# A nanobody meets ribose 5-phosphate isomerase

How do you cover a greasy patch surrounded by charges? This helical site on Clostridium ribose 5-phosphate isomerase sets aromatic and aliphatic side chains among lysines, glutamates and an arginine, and a binder must accommodate them all. Every structure and binding change here comes from a computer model, with nothing measured.

Target sequence: MVKVDGMYKNDYVKVLSIICRYYGTNENQFYELLKNKEKKFLLLLILKNNNILDNYELINMLGIGSFKKMKSNIKTAEEKFLINSYFRKEYVELEENIKKQID

Starting nanobody: QLQLVESGGGLVQAGGSMRLSCAASGTTGLLFMGWHRQAPGKQRELVAKILDGEISYDDSVKGRFTISRDNTKNTVYLQMNSLKVEDTAVYYCAAISLMDLSNLYWGQGTQVTVSS

Here is the predicted structure of the unmutated complex.
């Protein structure tokens, strides 16, 4: 069993908890958020910018798929960010919630 | 009212280096700043960006290009090293202000030409 001791795994758990709370879902239902295609792209970008996607074991635990597929999906999410203002607004709102609670 | 002005382009020999600058005015809070390029007959593509403080690059320029930002001058730079003929393009600065999430702003572009 992995201990939570203030290292990178603490940041991961806090970020996932904040995301679930933001969408009003139970923490054990995070995978349900990834089933929504639009939320999946938004959440991948959020996770990348919070340095969660640097860890191979975390990528596997989240069920994100291969590293190559993840990189392709992140590129798509970045393109959506540049084109879609509603996507940007949701990104900023969620990211501000995370920043406030991680401190 | 965000305005972006690029500078630093020109002609350079393959293997050489060049530094582009993009000065931003009309805001103090930038969510996104990036460099795009458009080669003749090709689509405009993002090559380097700073999104909410995180830097990333297209695979074609990793290890050769470096994006950086000087907040005191509200300016973003693109240092381009080991230039290849394939890097020839018009380079555009783009930005999104935290004060205006509805708009992506573009500079006028600066030509970079890499000769063999």
């Amino acid at each position: 069993m992995v201990k939570v001791d203030g290292m990178y795994k603490n940041d991961y758990v806090k970020v996932l908890s904040i995301i679930c709370r933001y969408y009003g879902t139970n923490e054990n239902q995070f995978y349900e958020l990834l089933k929504n295609k639009e939320k999946k792209f938004l959440l991948l970008l959020i996770l990348k910018n919070n340095n969660i996607l640097d860890n191979y074991e975390l990528i596997n635990m989240l069920g994100i798929g291969s590293f190559k597929k993840m990189k392709s999906n992140i590129k798509t999410a970045e393109e959506k960010f540049l084109i879609n203002s509603y996507f940007r607004k949701e990104y900023v709102e969620l990211e501000e919630n995370i920043k406030k609670q991680i401190d | 009212q965000l305005q972006l002005v690029e500078s630093g382009g020109g002609l350079v020999q393959a293997g050489g280096s060049m530094r582009l600058s993009c000065a931003a005015s009309g805001t103090t809070g930038l969510l996104f700043m990036g460099w795009h390029r458009q080669a003749p007959g090709k689509q405009r593509e993002l090559v380097a960006k700073i999104l909410d403080g995180e830097i990333s690059y297209d695979d074609s320029v990793k290890g050769r290009f470096t994006i950086s930002r000087d907040n005191t001058k509200n300016t973003v730079y693109l240092q381009m090293n080991s230039l290849k003929v394939e890097d020839t393009a018009v380079y555009y600065c783009a930005a999104i202000s935290l004060m205006d999430l509805s708009n992506l702003y573009w500079g006028q572009g600066t030509q970079v030409t890499v000769s063999s």

Numbering runs sequentially along each chain, without an antibody scheme. Replacements are always in the binder, and each variant is compared with the baseline, the best design so far.

## CDR2 and CDR3 around the hydrophobic patch

Q: Binder Leu51 rests against target Leu45, Phe81 and Tyr91, binder Glu54 meets target Asn49, and binder Asn103 grazes target Arg88. Would p.Leu51Gln, p.Glu54Tyr and p.Asn103Tyr together raise or lower predicted binding?

A: Lower it. The model cannot place this variant reliably, and no single replacement can be blamed.

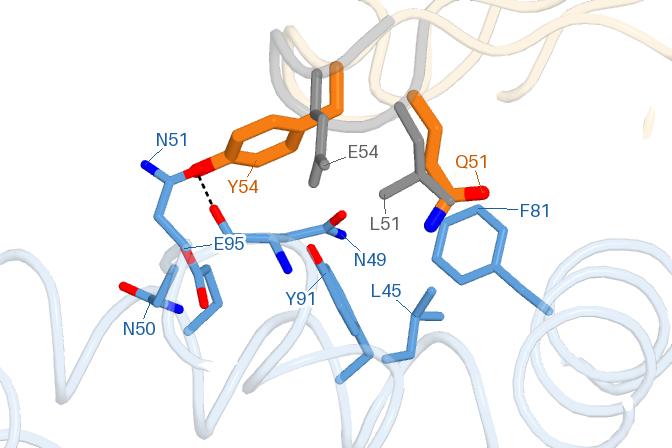
Replacements p.Leu51Gln and p.Glu54Tyr, old side chains gray and new orange, near target Leu45, Asn49, Phe81 and Tyr91 in blue. Only one of the repeated predictions is pictured each time, with dashes for its possible hydrogen bonds; some don't hold up in repeat predictions, and the text doesn't count them.

Q: Binder Ser102 hydrogen-bonds to target Lys89 and, through its backbone, target Arg88. With p.Ser102Met, would binding get stronger?

A: No, it is predicted to weaken. The docking becomes uncertain, perhaps because methionine cannot replace serine's hydroxyl.

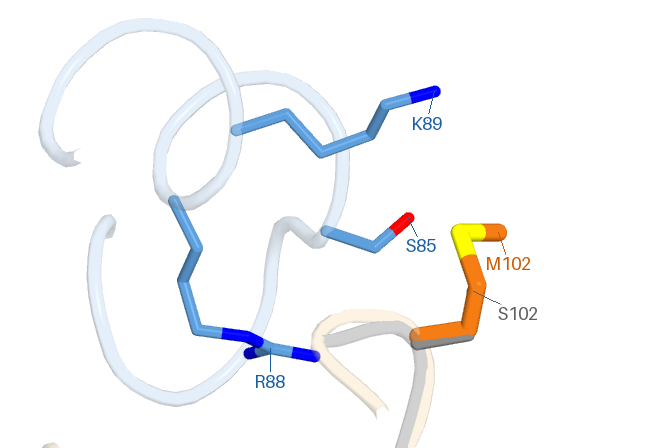
Replacement p.Ser102Met beside target Ser85, Arg88 and Lys89.

Q: Does p.Leu51Thr, changing the leucine against target Leu45, Phe81 and Tyr91, make a better binder?

A: No, a far worse one in the model, with no dependable bound structure. Threonine is probably too short and polar for this patch.

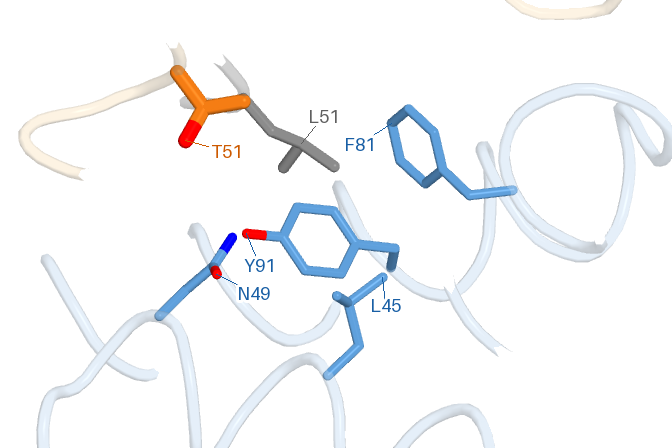
Variant p.Leu51Thr laid onto the earlier pose, with target Leu45, Phe81 and Tyr91.

Q: If I introduce p.Ser102Asp, at the serine bonded to target Arg88 and Lys89, does binding go down?

A: No, predicted binding goes up. Aspartate keeps the backbone bond and forms a salt bridge with target Lys89, so charge pairing likely explains the gain. This becomes the baseline.

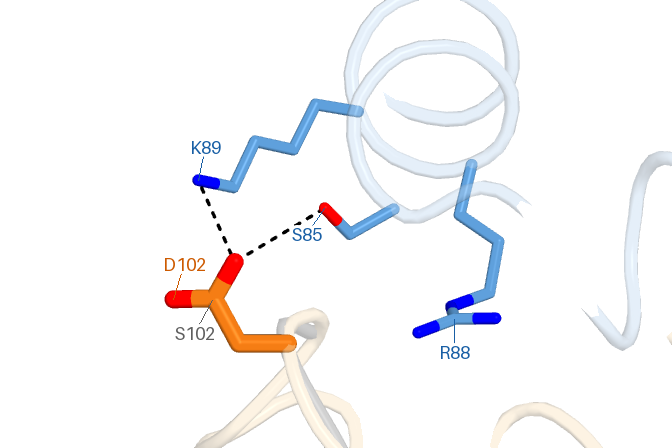
Replacement p.Ser102Asp beside target Ser85, Arg88 and Lys89.

Q: Binder Ser97 has no lasting contact with the target. Is p.Ser97Ala a downgrade?

A: No, the prediction is essentially a lateral move. Alanine does not engage the target either, and the baseline keeps serine.

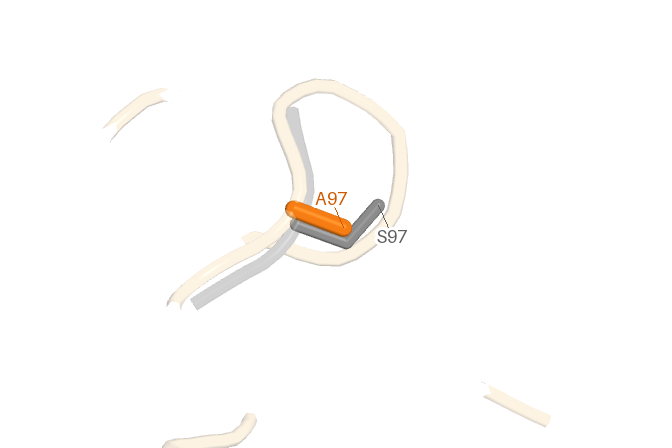
Replacement p.Ser97Ala, with no target residue near enough to draw.

Q: Binder Ile96 lies against target Phe81 and Arg88. Would p.Ile96Trp be expected to raise or lower binding?

A: Lower it, by a lot. No trustworthy placement emerges, and the indole ring may simply be too bulky.

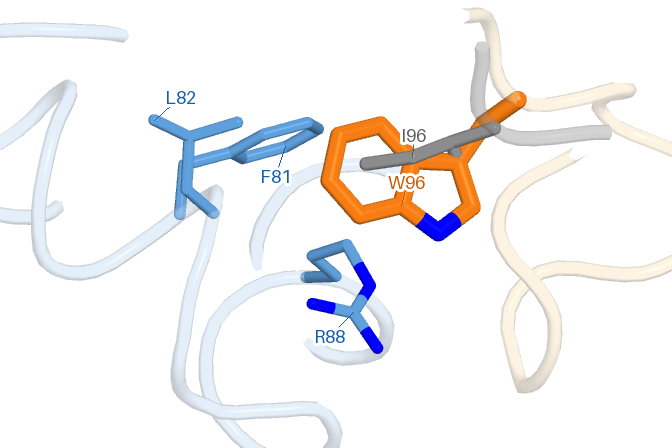
Replacement p.Ile96Trp among target Phe81, Leu82 and Arg88.

Q: In this baseline, binder Leu51 touches target Phe81. Would p.Leu51Ile strengthen binding?

A: No, modelled binding stays about the same. Isoleucine meets target Glu78 and Phe81, while binder Ile96 loses the latter. An equally large hydrophobic side chain seems acceptable, but leucine stays.

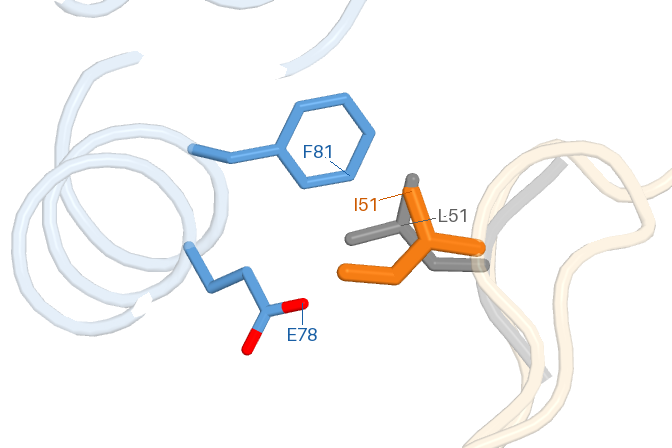
Replacement p.Leu51Ile with target Glu78 and Phe81.

Q: Binder Asp102 pairs with target Lys89, and its backbone bonds to target Arg88. Does p.Asp102Leu make a better binder?

A: No, it is predicted to be far worse. Its position on the target is unresolved, but leucine cannot form the salt bridge, a plausible cause.

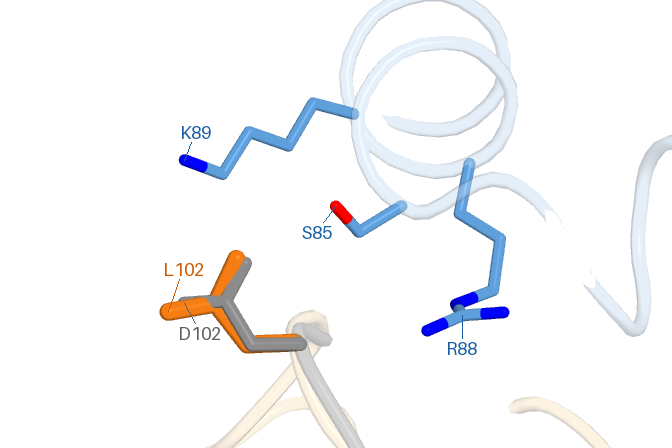
Replacement p.Asp102Leu near target Ser85, Arg88 and Lys89.

## The polar rim beside CDR2

Q: Binder Asp52 hydrogen-bonds to target Asn49 and Tyr91, leans on that tyrosine, and sits near target Glu95. If I introduce p.Asp52Asn, does binding drop?

A: No, computed binding rises. Asparagine keeps both interactions with target Tyr91 and probably relieves repulsion from target Glu95. Binder Glu54 also gains a salt bridge to target Lys48. The replacement joins the baseline.

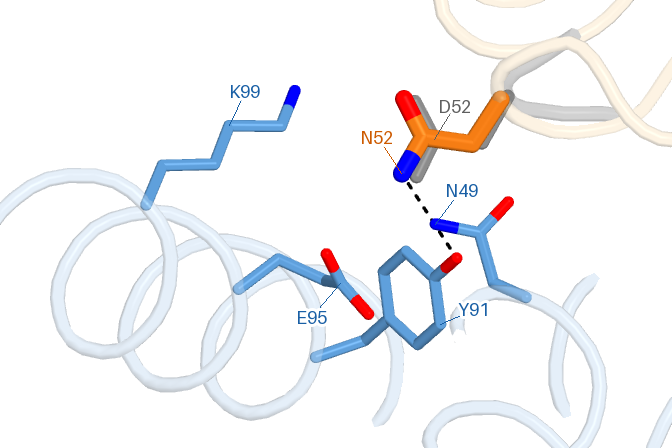
Replacement p.Asp52Asn with target Asn49, Tyr91, Glu95 and Lys99.

Q: Binder Glu54 now lies along target Lys48, pairing with its charge. Should p.Glu54Arg count as a downgrade?

A: Yes, a predicted downgrade. Arginine touches target Lys48 and Asn49, hydrogen-bonds to that lysine's backbone and target Asn51, and pairs with target Asp54. Binder Leu51 gains target Leu45, but binder Asn52 loses target Tyr91. That loss, with the original salt bridge gone, may outweigh the additions.

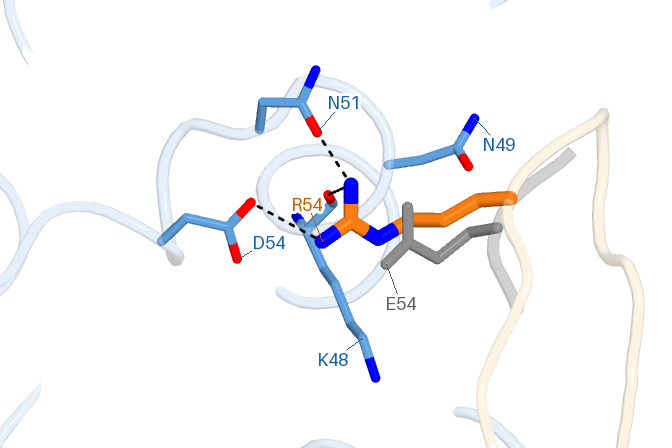
Replacement p.Glu54Arg with target Lys48, Asn49, Asn51 and Asp54.

## CDR1 and its neighbours over the aromatic rings

Q: Binder Phe32 covers target Phe81 and Leu82, while binder Gly29 and Met33 make no persistent contact. Would p.Gly29Ser, p.Phe32Tyr and p.Met33Val together raise or lower predicted binding?

A: Raise it, and all three enter the baseline. Tyrosine keeps the same partners, the other two remain disengaged, and binder Asp58 loses a salt bridge to target Lys75. These contacts do not explain the gain.

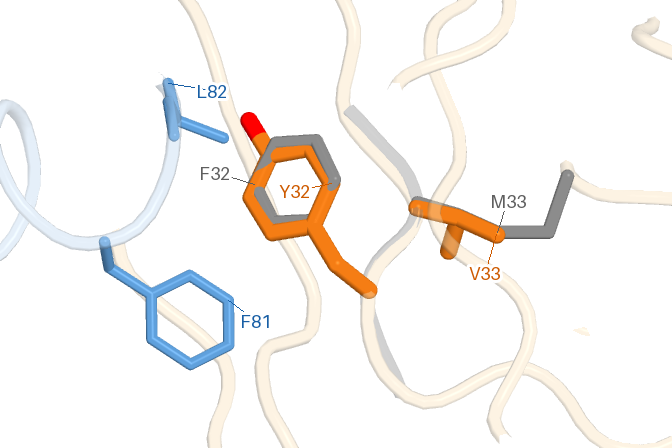
Replacements p.Phe32Tyr and p.Met33Val near target Phe81 and Leu82.

Q: Binder Leu31 nestles among target Phe81, Tyr91 and Val92. With p.Leu31Gln, would binding get stronger?

A: No, it is expected to weaken sharply. Glutamine retains only target Val92. Binder Leu51 gains a backbone bond to target Asn49, but binder Asn52 and Glu54 lose target Tyr91 and Lys48, respectively. A polar amide probably suits this greasy spot poorly.

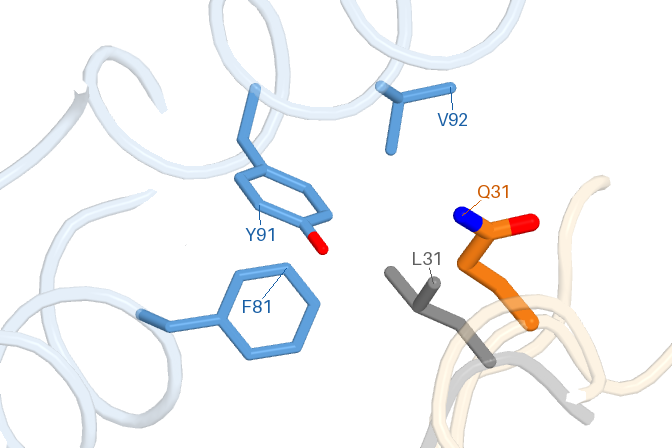
Replacement p.Leu31Gln among target Phe81, Tyr91 and Val92.

Q: Binder Lys49 pairs with target Glu78 near target Lys48, binder Asn52 touches target Asn49 and bonds to target Tyr91, and binder Leu98 brushes target Val92. Do p.Lys49Arg, p.Asn52Leu and p.Leu98Thr make a better binder?

A: No, a far worse one by prediction. Arginine pairs with target Glu78 and Glu79, the new leucine meets target Phe81 and Tyr91, and threonine makes no stable contact. Binder Leu51 trades target Tyr91 for Glu78 and Leu82, while binder Leu31 and Tyr32 lose some packing. This rearrangement may be the cost, though no replacement is isolated.

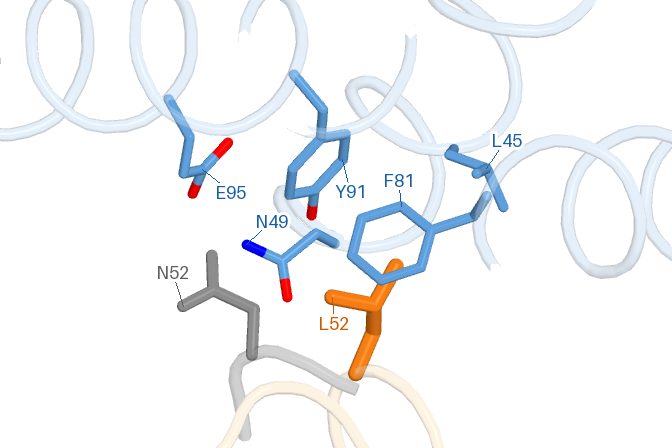
Replacement p.Asn52Leu near target Asn49, Phe81 and Tyr91.

## From the charged flanks to the centre

Q: Binder Glu54 touches target Lys48, binder Leu98 skims target Val92, and binder Asp102 bonds to target Ser85 and Lys89. If I introduce p.Glu54Arg, p.Leu98Ser and p.Asp102Gly, does binding go down?

A: Yes, predicted binding drops. Arginine meets target Asn49, serine has no regular partner, and glycine offers only a backbone bond to target Arg88. Losing the salt bridge to target Lys89 may contribute, as may binder Asn52 leaving target Tyr91.

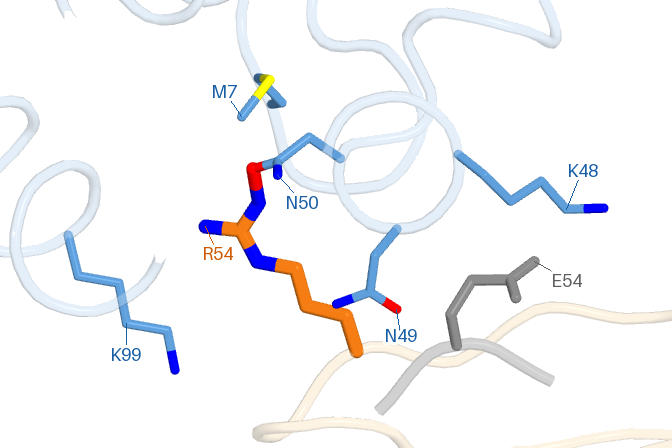
Replacement p.Glu54Arg with target Lys48, Asn49 and Lys99.

Q: Is p.Glu54Arg alone, replacing the glutamate against target Lys48, a downgrade from this baseline?

A: Yes, a computed downgrade. Arginine and binder Leu51 reach target Asn49, and binder Asp58 regains target Lys75. However, binder Lys49 loses packing against target Glu78, and binder Asn52 again releases target Tyr91, making that recurring loss a likely factor.

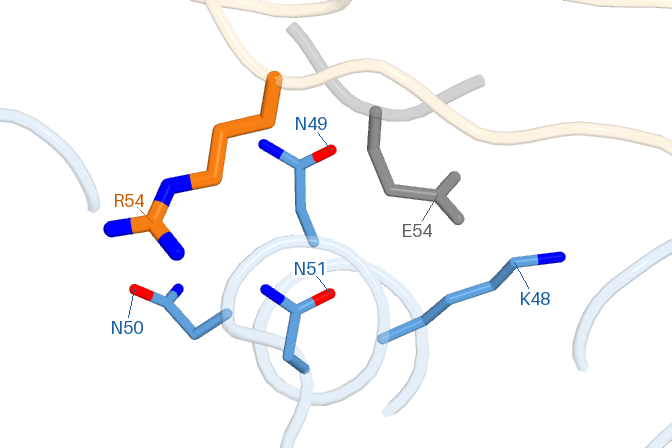
Replacement p.Glu54Arg with target Lys48, Asn49, Asn50 and Asn51.

Q: Binder Asn52 contacts target Asn49 and Tyr91, binder Glu54 meets target Lys48, and binder Leu104 rests on target Leu82. Would p.Asn52Val, p.Glu54Ser and p.Leu104Met be expected to raise or lower binding?

A: Lower it greatly. Valine touches target Phe81 and Tyr91, serine hydrogen-bonds to target Lys48, and methionine hardly reaches target Leu82. Binder Leu31 and Tyr32 again lose packing. A hydrophobic residue at binder position 52 may shift the fit, but it is never tested alone.

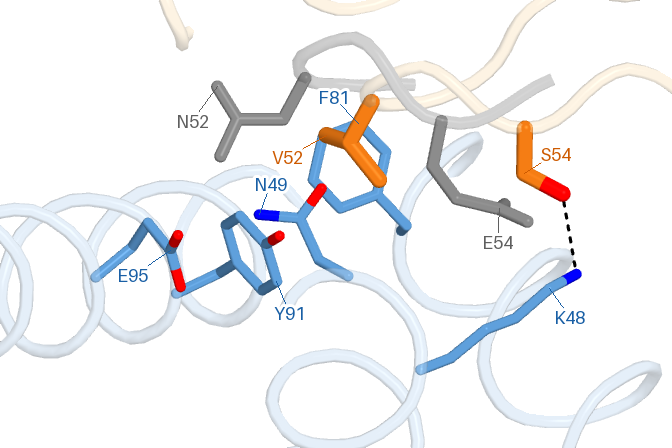
Replacements p.Asn52Val and p.Glu54Ser near target Lys48, Phe81 and Tyr91.

Q: Binder Ile96 sits against target Phe81 and Arg88. Would its isomer, through p.Ile96Leu, strengthen binding?

A: No, modelled binding weakens. Leucine keeps both partners and binder Asp58 regains target Lys75, yet binder Asn52 loses target Tyr91. Different branching may nudge the whole interface.

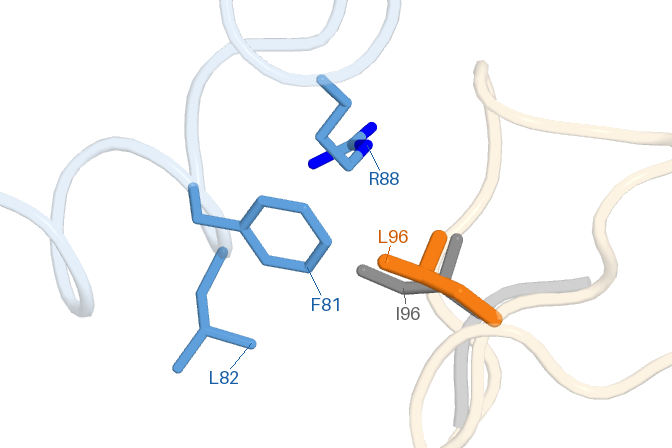
Replacement p.Ile96Leu among target Phe81, Leu82 and Arg88.

## The whole interface

The best design carries p.Gly29Ser, p.Phe32Tyr, p.Met33Val, p.Asp52Asn and p.Ser102Asp. It is predicted to bind far better than the start, with moderate confidence in its modelled interface.

Final nanobody: QLQLVESGGGLVQAGGSMRLSCAASGTTSLLYVGWHRQAPGKQRELVAKILNGEISYDDSVKGRFTISRDNTKNTVYLQMNSLKVEDTAVYYCAAISLMDLDNLYWGQGTQVTVSS

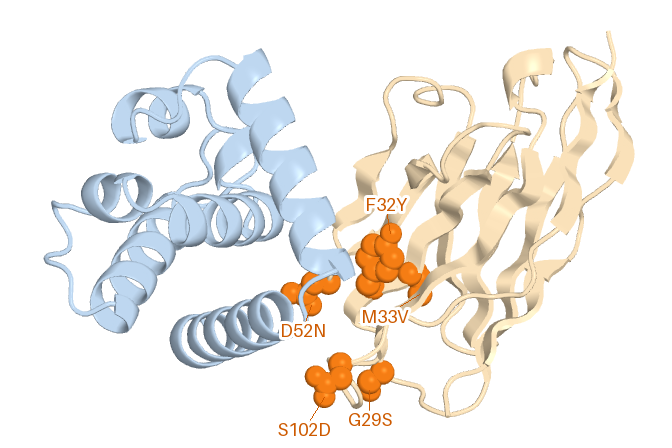
The final complex, target pale blue and binder pale orange, with side chains that differ from the start as orange spheres.

The predictions favor a closely fitted hydrophobic centre over target Phe81, Leu82, Tyr91 and Val92. On the binder, that means leucine at 31, leucine or isoleucine at 51, and isoleucine at 96, supported by an aromatic ring at 32 and by Leu104. Binder Ser29, Tyr32 and Val33 have support only as a group.

Around the edge, they favor binder Asp102 opposite target Lys89, neutral Asn52 hydrogen-bonded to target Tyr91, and Glu54 beside target Lys48. Binder Lys49 and Asp59 supply salt bridges to target Glu78 and Lys71, though neither is tested alone.

The binder changes they disfavor are polar side chains at 31 or 51, tryptophan or leucine at 96, greasy residues at 102, and arginine at 54. Be wary of added contacts that come at the expense of the hydrogen bond to target Tyr91.